# Side-chain changes at a nanobody interface with a DUF2188 protein

The starting design is a 123-residue nanobody that sits across a strand and a helix of its target, a bacterial DUF2188 domain-containing protein. All structures and binding outcomes described here are computed predictions, and none comes from an experiment.

Target sequence, possibly one domain of the protein: MSLSILQLVGSHGGWRLIDNGTPSFWFLEREQAMQIARVIADSRAGLRFIPTRIEAENDAGELELVASFP

Starting nanobody sequence: QVQLQESGGGLVQAGGSLRLSCTTSGFTFDDYLLSWFRQAPGEEREFVGAIVVRSGKTDYADSVKGRFTISRDNAKNTFYLQMNSLKTEDTAVYYCAALEIVTGGGSGSPNYWGQGTQVTVSS

Computed backbone of the complex, before any changes:
């Protein structure tokens, strides 16, 4: 089963959404990036039945799992 | 193919209001996130707000909450950014964008961008 993974990485003083390895939108604020990532992930899991995980960089620059959908 | 075109930019006094329009075409499903971004010189394109086409749910950057509102006109394939209580720091080129939220198992969601419209807020 292929996983869908959204990643939020620090970029240019803000946050870049990486969608299965493809750079997407940029956000000034982490919470805004998280909210949009949750909208996408929830829609993929609920509408297309594609399990989706969100990872985000922590203060050390390491990706952590922060949410799973379902 | 998805196409987006902004209009409605211009010069406005601080405290004033302006409405931007984004005309959309080429959507094959209702599973899009329609967004507004803005870019000042030397900066990244900053998220302003978004609307989920299917649900109508909106979300906004903290810097514009309570001042900016996104809406759609079902009959015109157009979505709008209503900007109230404008500040000089809102000066930027404003872009509409579309992200296909759910795709049939491919890598990443595609991004589609309009050409941009200038908004200038004078003091």
């Amino acid at each position: 089963m292929s996983l869908s993974i959204l990643q939020l990485v620090g970029s240019h003083g803000g946050w870049r959404l990486i969608d299965n390895g493809t750079p997407s939108f940029w956000f000034l604020e982490r919470e805004q990036a998280m909210q949009i990532a949750r909208v996408i992930a929830d829609s993929r899991a609920g509408l297309r039945f594609i399990p989706t995980r969100i990872e985000a960089e922590n203060d050390a620059g390491e990706l952590e799992l922060v949410a799973s959908f379902p | 193919q998805v196409q987006l075109q902004e209009s409605g930019g211009g010069l406005v006094q601080a405290g004033g209001s302006l409405r931007l329009s984004c005309t959309t075409s080429g959507f094959t499903f209702d599973d899009y996130l329609l967004s507004w971004f803005r870019q000042a010189p030397g900066e990244e394109r900053e998220f302003v707000g978004a609307i989920v086409v299917r649900s109508g749910k909106t979300d906004y950057a903290d810097s514009v909450k309570g001042r900016f509102t996104i809406s759609r006109d079902n009959a015109k394939n157009t979505f709008y950014l209503q900007m109230n209580s404008l500040k000089t720091e809102d000066t930027a080129v404003y872009y509409c964008a579309a992200l296909e939220i759910v795709t049939g198992g491919g890598s990443g969601s595609p991004n589609y961008w309009g050409q941009g419209t200038q908004v200038t807020v004078s003091s």

Numbering runs sequentially along each chain and follows no antibody scheme. Target residues are always labelled as such, and all others belong to the binder.

Framework residues F37 and W113 gather around target F25 with A97, L99 and N111 of CDR3, the third binding loop. E44 lies against target W26, and F47 against target F27, Q32 and I36. Along the helix, D59 meets target Q35, L33 target I36, L99 target I40, I101 target S43 and R44, and R54 target L47. V102 rests on target R48, which also forms a salt bridge with D31.

1. Versus the starting design, G104->P is predicted to bind better. Glycine at this CDR3 position has no stable partner, whereas proline rests against target S4 and I50. The backbones of T103 and G105 gain hydrogen bonds to target R44 and D19, respectively, and V102 reaches target L47, although L33 leaves target I36. Proline probably helps by adding nonpolar surface and stiffening the loop. The change is kept.

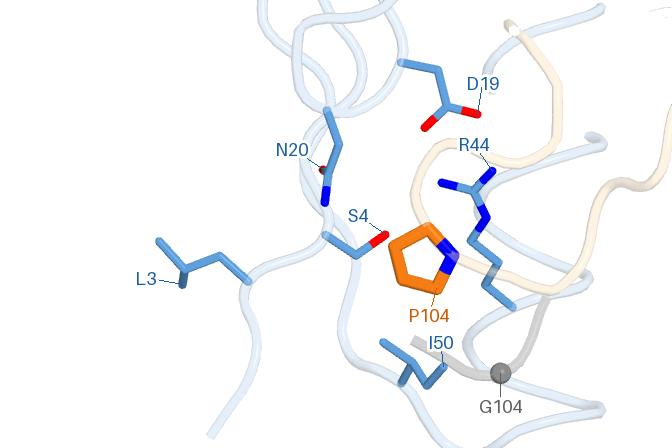
G104->P near target S4, D19, R44 and I50, with the old binder laid onto the new pose, the old side chain gray, the new one orange and target residues blue. The close-ups each come from a single predicted structure, whose polar contacts are dashed; some don't hold up in repeat predictions, and the text doesn't count them.

2. Swap in I101->R and the nanobody ends up a far weaker predicted binder. The CDR3 isoleucine lies against target I40 and S43, with its backbone bonded to target R44. The variant cannot be placed reliably, so its contacts are unknown, but a long cation plausibly suits neither the nonpolar patch nor the nearby target arginine. I101 stays.

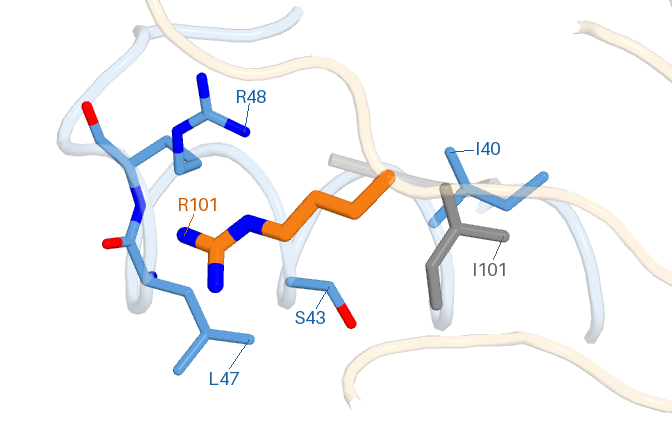
I101->R laid onto the earlier design's pose, beside target I40, S43, L47 and R48.

3. Introduce V52->I + P104->G and the result is a large decline in predicted binding. V52 in CDR2 only grazes target V39, while P104 rests on target S4 and I50, and no dependable model of the new complex emerges. Undoing the proline of round 1 probably contributes, though the effect of the isoleucine cannot be separated. Neither change is kept.

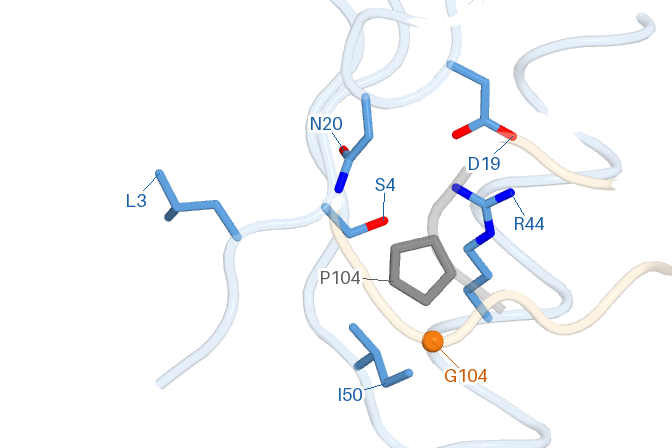
P104->G laid onto the earlier design's pose, near target S4, D19, R44 and I50.

4. Following T103->Q + S107->R, predicted binding is reduced. Glutamine preserves the backbone hydrogen bond from position 103 to target R44, and position 107 has no lasting contact as either serine or arginine. The contacts do not explain the decline, and both CDR3 changes are dropped.

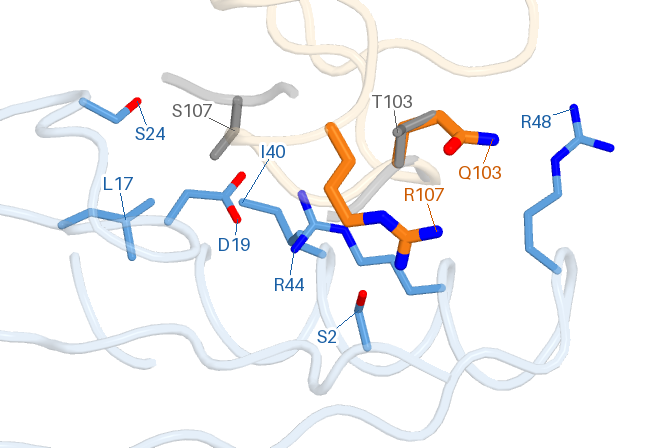
T103->Q + S107->R with target D19, S24, R44 and R48.

5. Versus the best design so far, D59->S + N111->V is predicted to bind better. In CDR2, serine hydrogen-bonds to target Q35 where aspartate merely rested against it, and the neighbouring Y60 gains a backbone bond to target Q32. In CDR3, valine settles onto target F25, whereas asparagine only brushed target S24 and F25 in the preceding design. A hydroxyl suits an amide and a hydrocarbon suits an aromatic ring, so either change could be responsible. Both are carried forward.

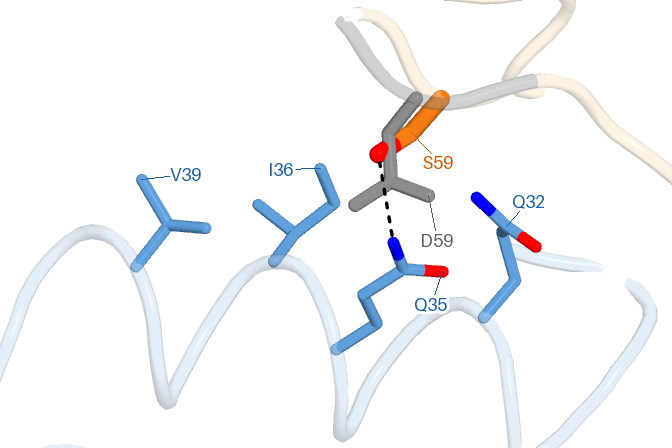
D59->S beside target Q32, Q35, I36 and V39.

6. Swap in G106->A and the nanobody becomes a stronger predicted binder. Alanine gives up glycine's backbone bond to target T22 and only skims target N20. However, S107 takes over the bond to target T22, and S109 gains hydrogen bonds to target D19 and R44. Meanwhile I101 and T103 lose their backbone bonds to target R44, and P104 leaves target S4. The benefit seems to lie in a rearranged CDR3 more than in the methyl group's own contact. A106 is kept.

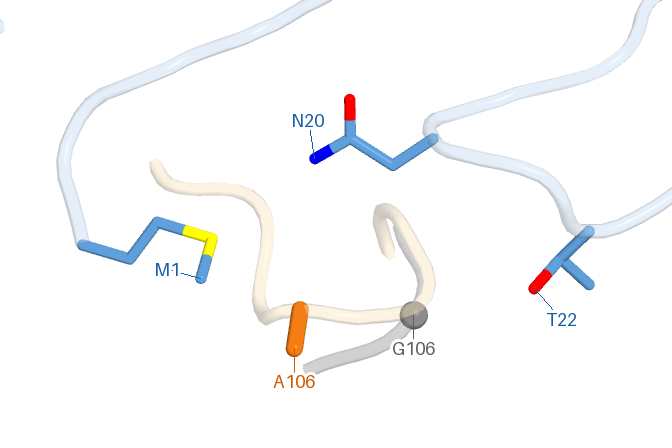
G106->A near target M1, N20 and T22.

7. Introduce G108->N and what follows is a steep fall in computed binding. Glycine lightly touches target D19 and N20, while asparagine finds no steady partner. The bonds that S107 and S109 acquired in round 6 disappear, and the older backbone bonds to target R44 return. This stretch of CDR3 may need a conformation that glycine adopts most easily, and G108 remains.

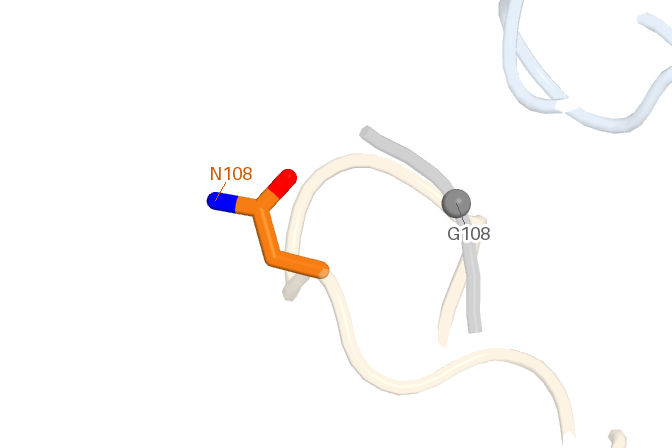
G108->N, with the old binder laid onto the new pose and no target residue near enough to draw.

8. Following V102->W, modelled binding is greatly reduced. Tryptophan retains valine's contacts with target L47 and R48 and adds target S43, and K57 gains a salt bridge to target D42. Further along CDR3, however, P104 leaves target R44, and G105 and S107 lose their backbone bonds to target N20 and T22. The bulky ring appears to gain local contact at the expense of the rest of the loop. Valine is retained.

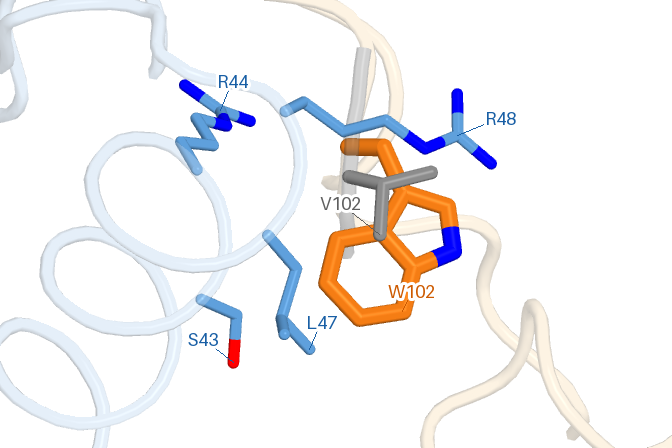
V102->W beside target S43, R44, L47 and R48.

9. Versus the best design so far, R54->I is expected to bind far worse. Both side chains at this CDR2 position lie against target L47. Elsewhere, F47 loses a backbone-to-backbone hydrogen bond with target W26 and S109 loses its bond to target R44, while V111 gains contact with target S24. This suggests a shift in how the binder sits, but the local contact does not explain so large a penalty. R54 stays.

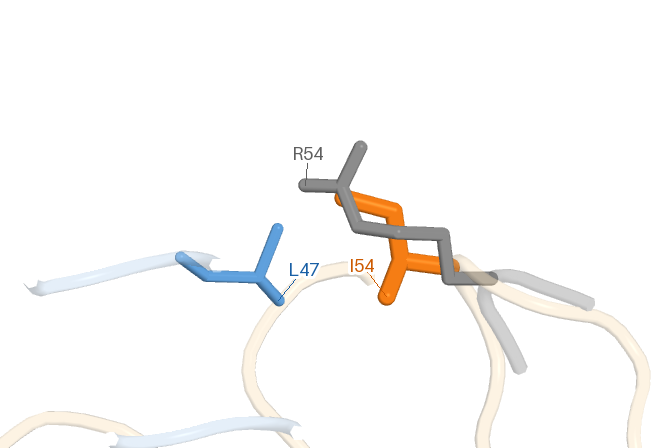
R54->I next to target L47.

10. Swap in S107->E and the nanobody is predicted to bind much like the best design so far. Serine and glutamate both hydrogen-bond to target T22 through the backbone, which probably explains why the added charge matters little at this point in CDR3. The change is not adopted.

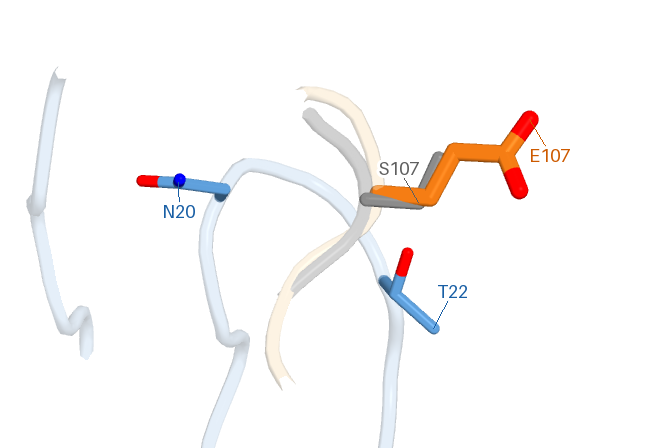
S107->E with target N20 and T22.

11. Introduce S107->R and there is no appreciable shift in predicted binding. The backbone bond to target T22 again survives, although V52 loses contact with target V39. Tolerance of arginine here casts suspicion on T103->Q in round 4, but only tentatively, because the loop has since rearranged. Serine remains in place.

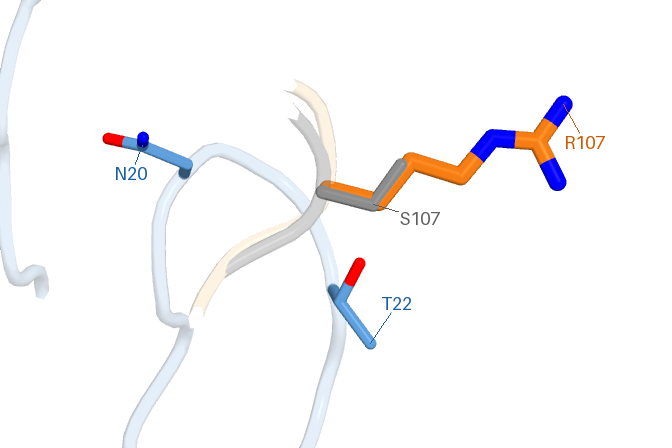
S107->R with target N20 and T22.

12. Following V52->L + L99->H, computed binding is sharply reduced. Leucine at 52 meets target V39 just as valine does. At 99 in CDR3, leucine spans target F25 and I40, whereas histidine holds only the former. Losing this link between strand and helix is a plausible cause, though the larger CDR2 residue may also contribute. The pair is discarded.

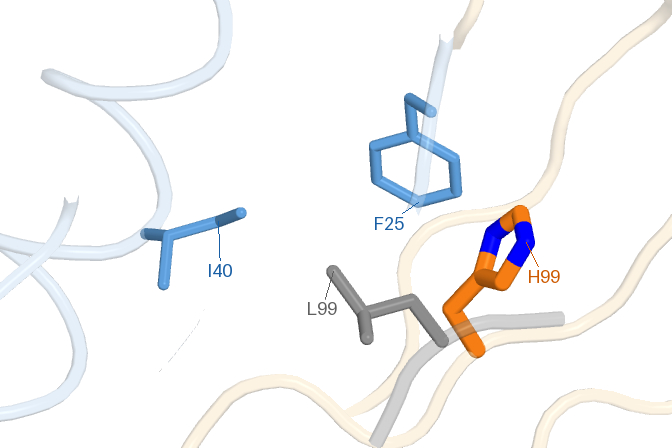
L99->H beside target F25 and I40.

13. Versus the best design so far, S35->I + L99->E is predicted to bind far worse. In CDR1, isoleucine makes fuller contact with target F25 than serine does. Glutamate keeps target F25 and hydrogen-bonds to target S24, but gives up target I40, and both E46 and F47 lose their hold on target W26. Crowding around the target's ring or a carboxylate on nonpolar surface could each be costly. Neither change is carried forward.

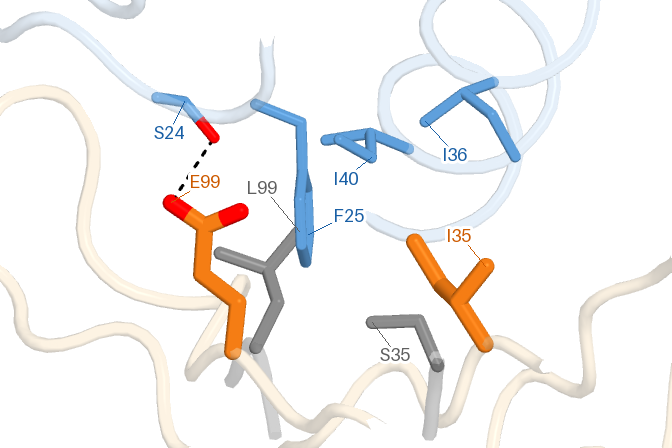
S35->I + L99->E among target S24, F25, I36 and I40.

14. Swap in L33->Q and the nanobody ends up a much weaker predicted binder. This CDR1 leucine covers target I36, and the glutamine variant yields no trustworthy arrangement on the target. An amide is presumably a poor substitute at a hydrophobic contact, where it would shed water without finding a hydrogen-bond partner. L33 is retained.

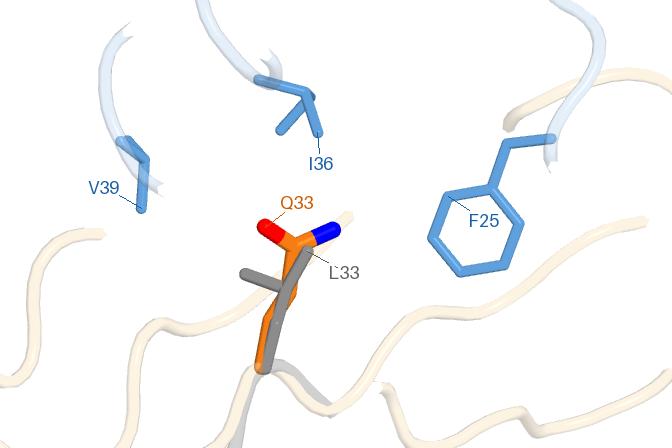
L33->Q laid onto the earlier design's pose, near target F25, I36 and V39.

15. Introduce L99->I and the result is a decline in modelled binding. Isoleucine keeps the contact with target F25 but loses the one with target I40. Since the two isomers are similarly hydrophobic, shape is the likely cause, with branching next to the backbone making it harder to span both partners. The change is set aside.

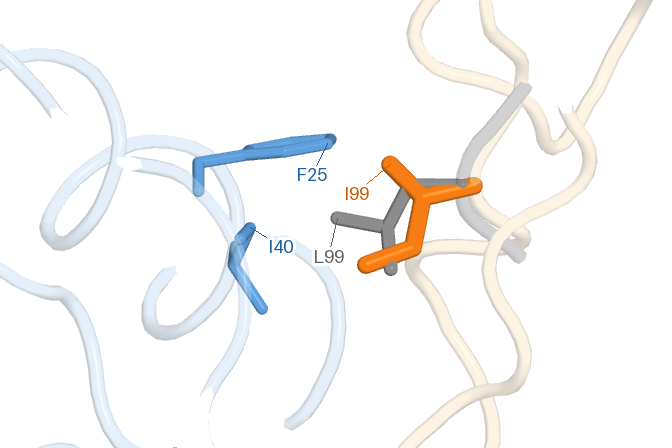
L99->I beside target F25 and I40.

16. Following T103->S, predicted binding is essentially unaltered. Threonine makes only glancing contact with target R48 and I50, and serine makes none that persists, so the methyl group seems to contribute little. I101 regains its backbone bond to target R44, as in several poorer variants, which makes that bond an unreliable guide to the outcome. T103 stays.

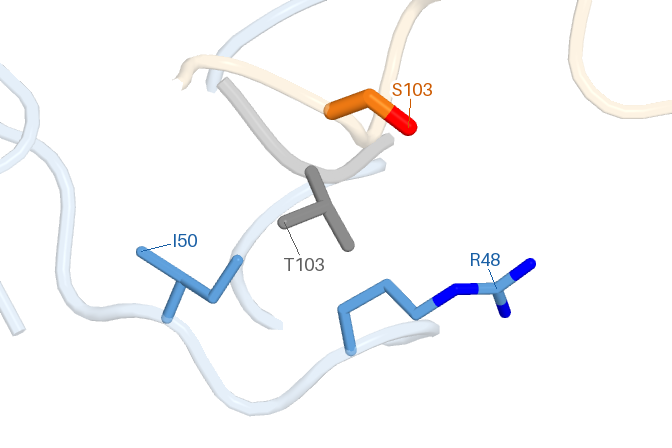
T103->S near target R48 and I50.

17. Versus the best design so far, A50->L is expected to bind far worse. The CDR2 alanine scarcely reaches target I36, while leucine lies against it, and L33 and I101 gain contacts along the helix. In exchange, E46 leaves target W26, and F47 loses both its backbone bond to that residue and its contact with target Q32. The extra bulk may lever the framework away from the target. Alanine remains.

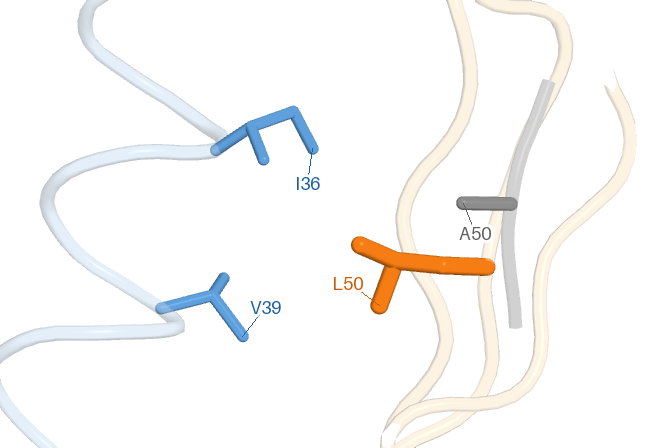
A50->L beside target I36 and V39.

18. Swap in G108->A + S109->W and the nanobody becomes a far weaker predicted binder. Neither new CDR3 residue engages the target steadily, so glycine's light contacts and serine's hydrogen bonds to target D19 and R44 go unreplaced. L99 also leaves target I40, and backbone bonds to target W26 and N20 are lost. Removing the flexible glycine, replacing the small hydroxyl side chain, or both could account for this. The pair is dropped.

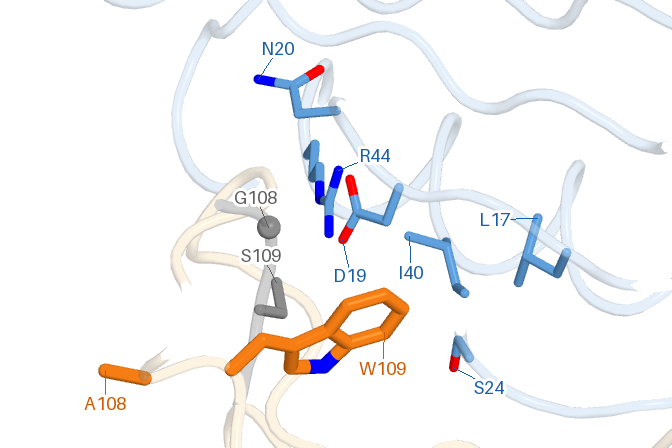
G108->A + S109->W with target D19, N20, S24, I40 and R44.

19. Introduce L99->K and what follows is an improvement in predicted binding. Lysine preserves leucine's contacts with target F25 and I40 and adds a salt bridge to target D19, which also gains a further hydrogen bond from S109. Its methylene chain apparently supplies the span that histidine, glutamate and isoleucine lack, while the new ion pair seems to outweigh the nearby positive charge of target R44. The change is kept.

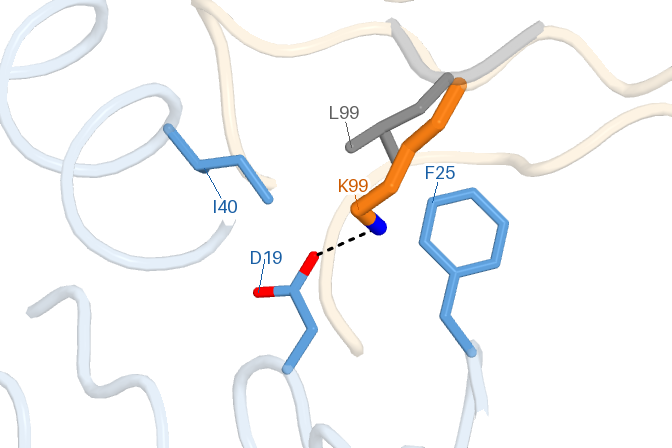
L99->K beside target D19, F25 and I40.

The best design overall combines D59->S + L99->K + G104->P + G106->A + N111->V. It is predicted to bind far better than the starting design, and its interface is modelled with confidence.

Final nanobody sequence: QVQLQESGGGLVQAGGSLRLSCTTSGFTFDDYLLSWFRQAPGEEREFVGAIVVRSGKTSYADSVKGRFTISRDNAKNTFYLQMNSLKTEDTAVYYCAAKEIVTPGASGSPVYWGQGTQVTVSS

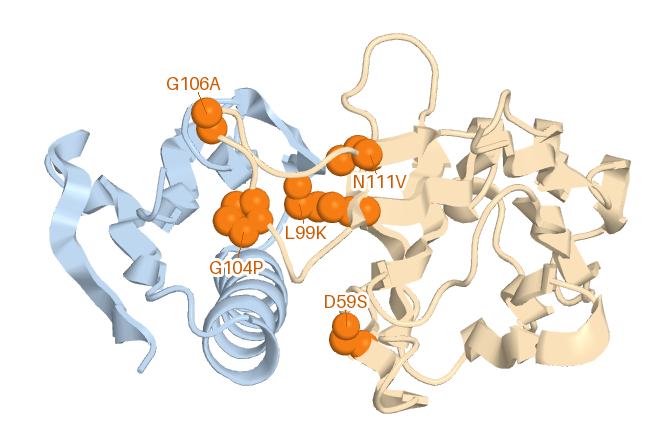
The whole final complex, with the target pale blue, the binder pale orange and side chains that differ from the start as orange spheres.

The predictions favor a binder that covers the nonpolar surface formed by target F25, I36 and I40. F37, V111 and W113 surround target F25, L33 and F47 cover target I36, and the F47 backbone pairs with target W26. Position 99 does best with a side chain that spans target F25 and I40 and carries a positive charge to target D19. Further along the helix, the preferred residues are the moderately sized aliphatic I101 and V102, with R54 against target L47 and D31 paired with target R48. Serine at 59, facing target Q35, and valine at 111 are supported only as a pair.

In the middle of CDR3, the predictions favor proline at 104, alanine at 106 and glycine at 108, in a loop that bonds to target N20 and T22 through its backbone and to target D19 and R44 through S109. Position 107 tolerates either charge, and 103 tolerates serine. The changes to avoid are added bulk at 50 or 102, glutamine at 33, arginine at 101, isoleucine at 54, asparagine at 108, and residues at 99 that let go of target I40. A fuller local contact is not expected to help when it costs the framework its pairing with target W26 or CDR3 its hydrogen bonds around target D19, N20 and T22.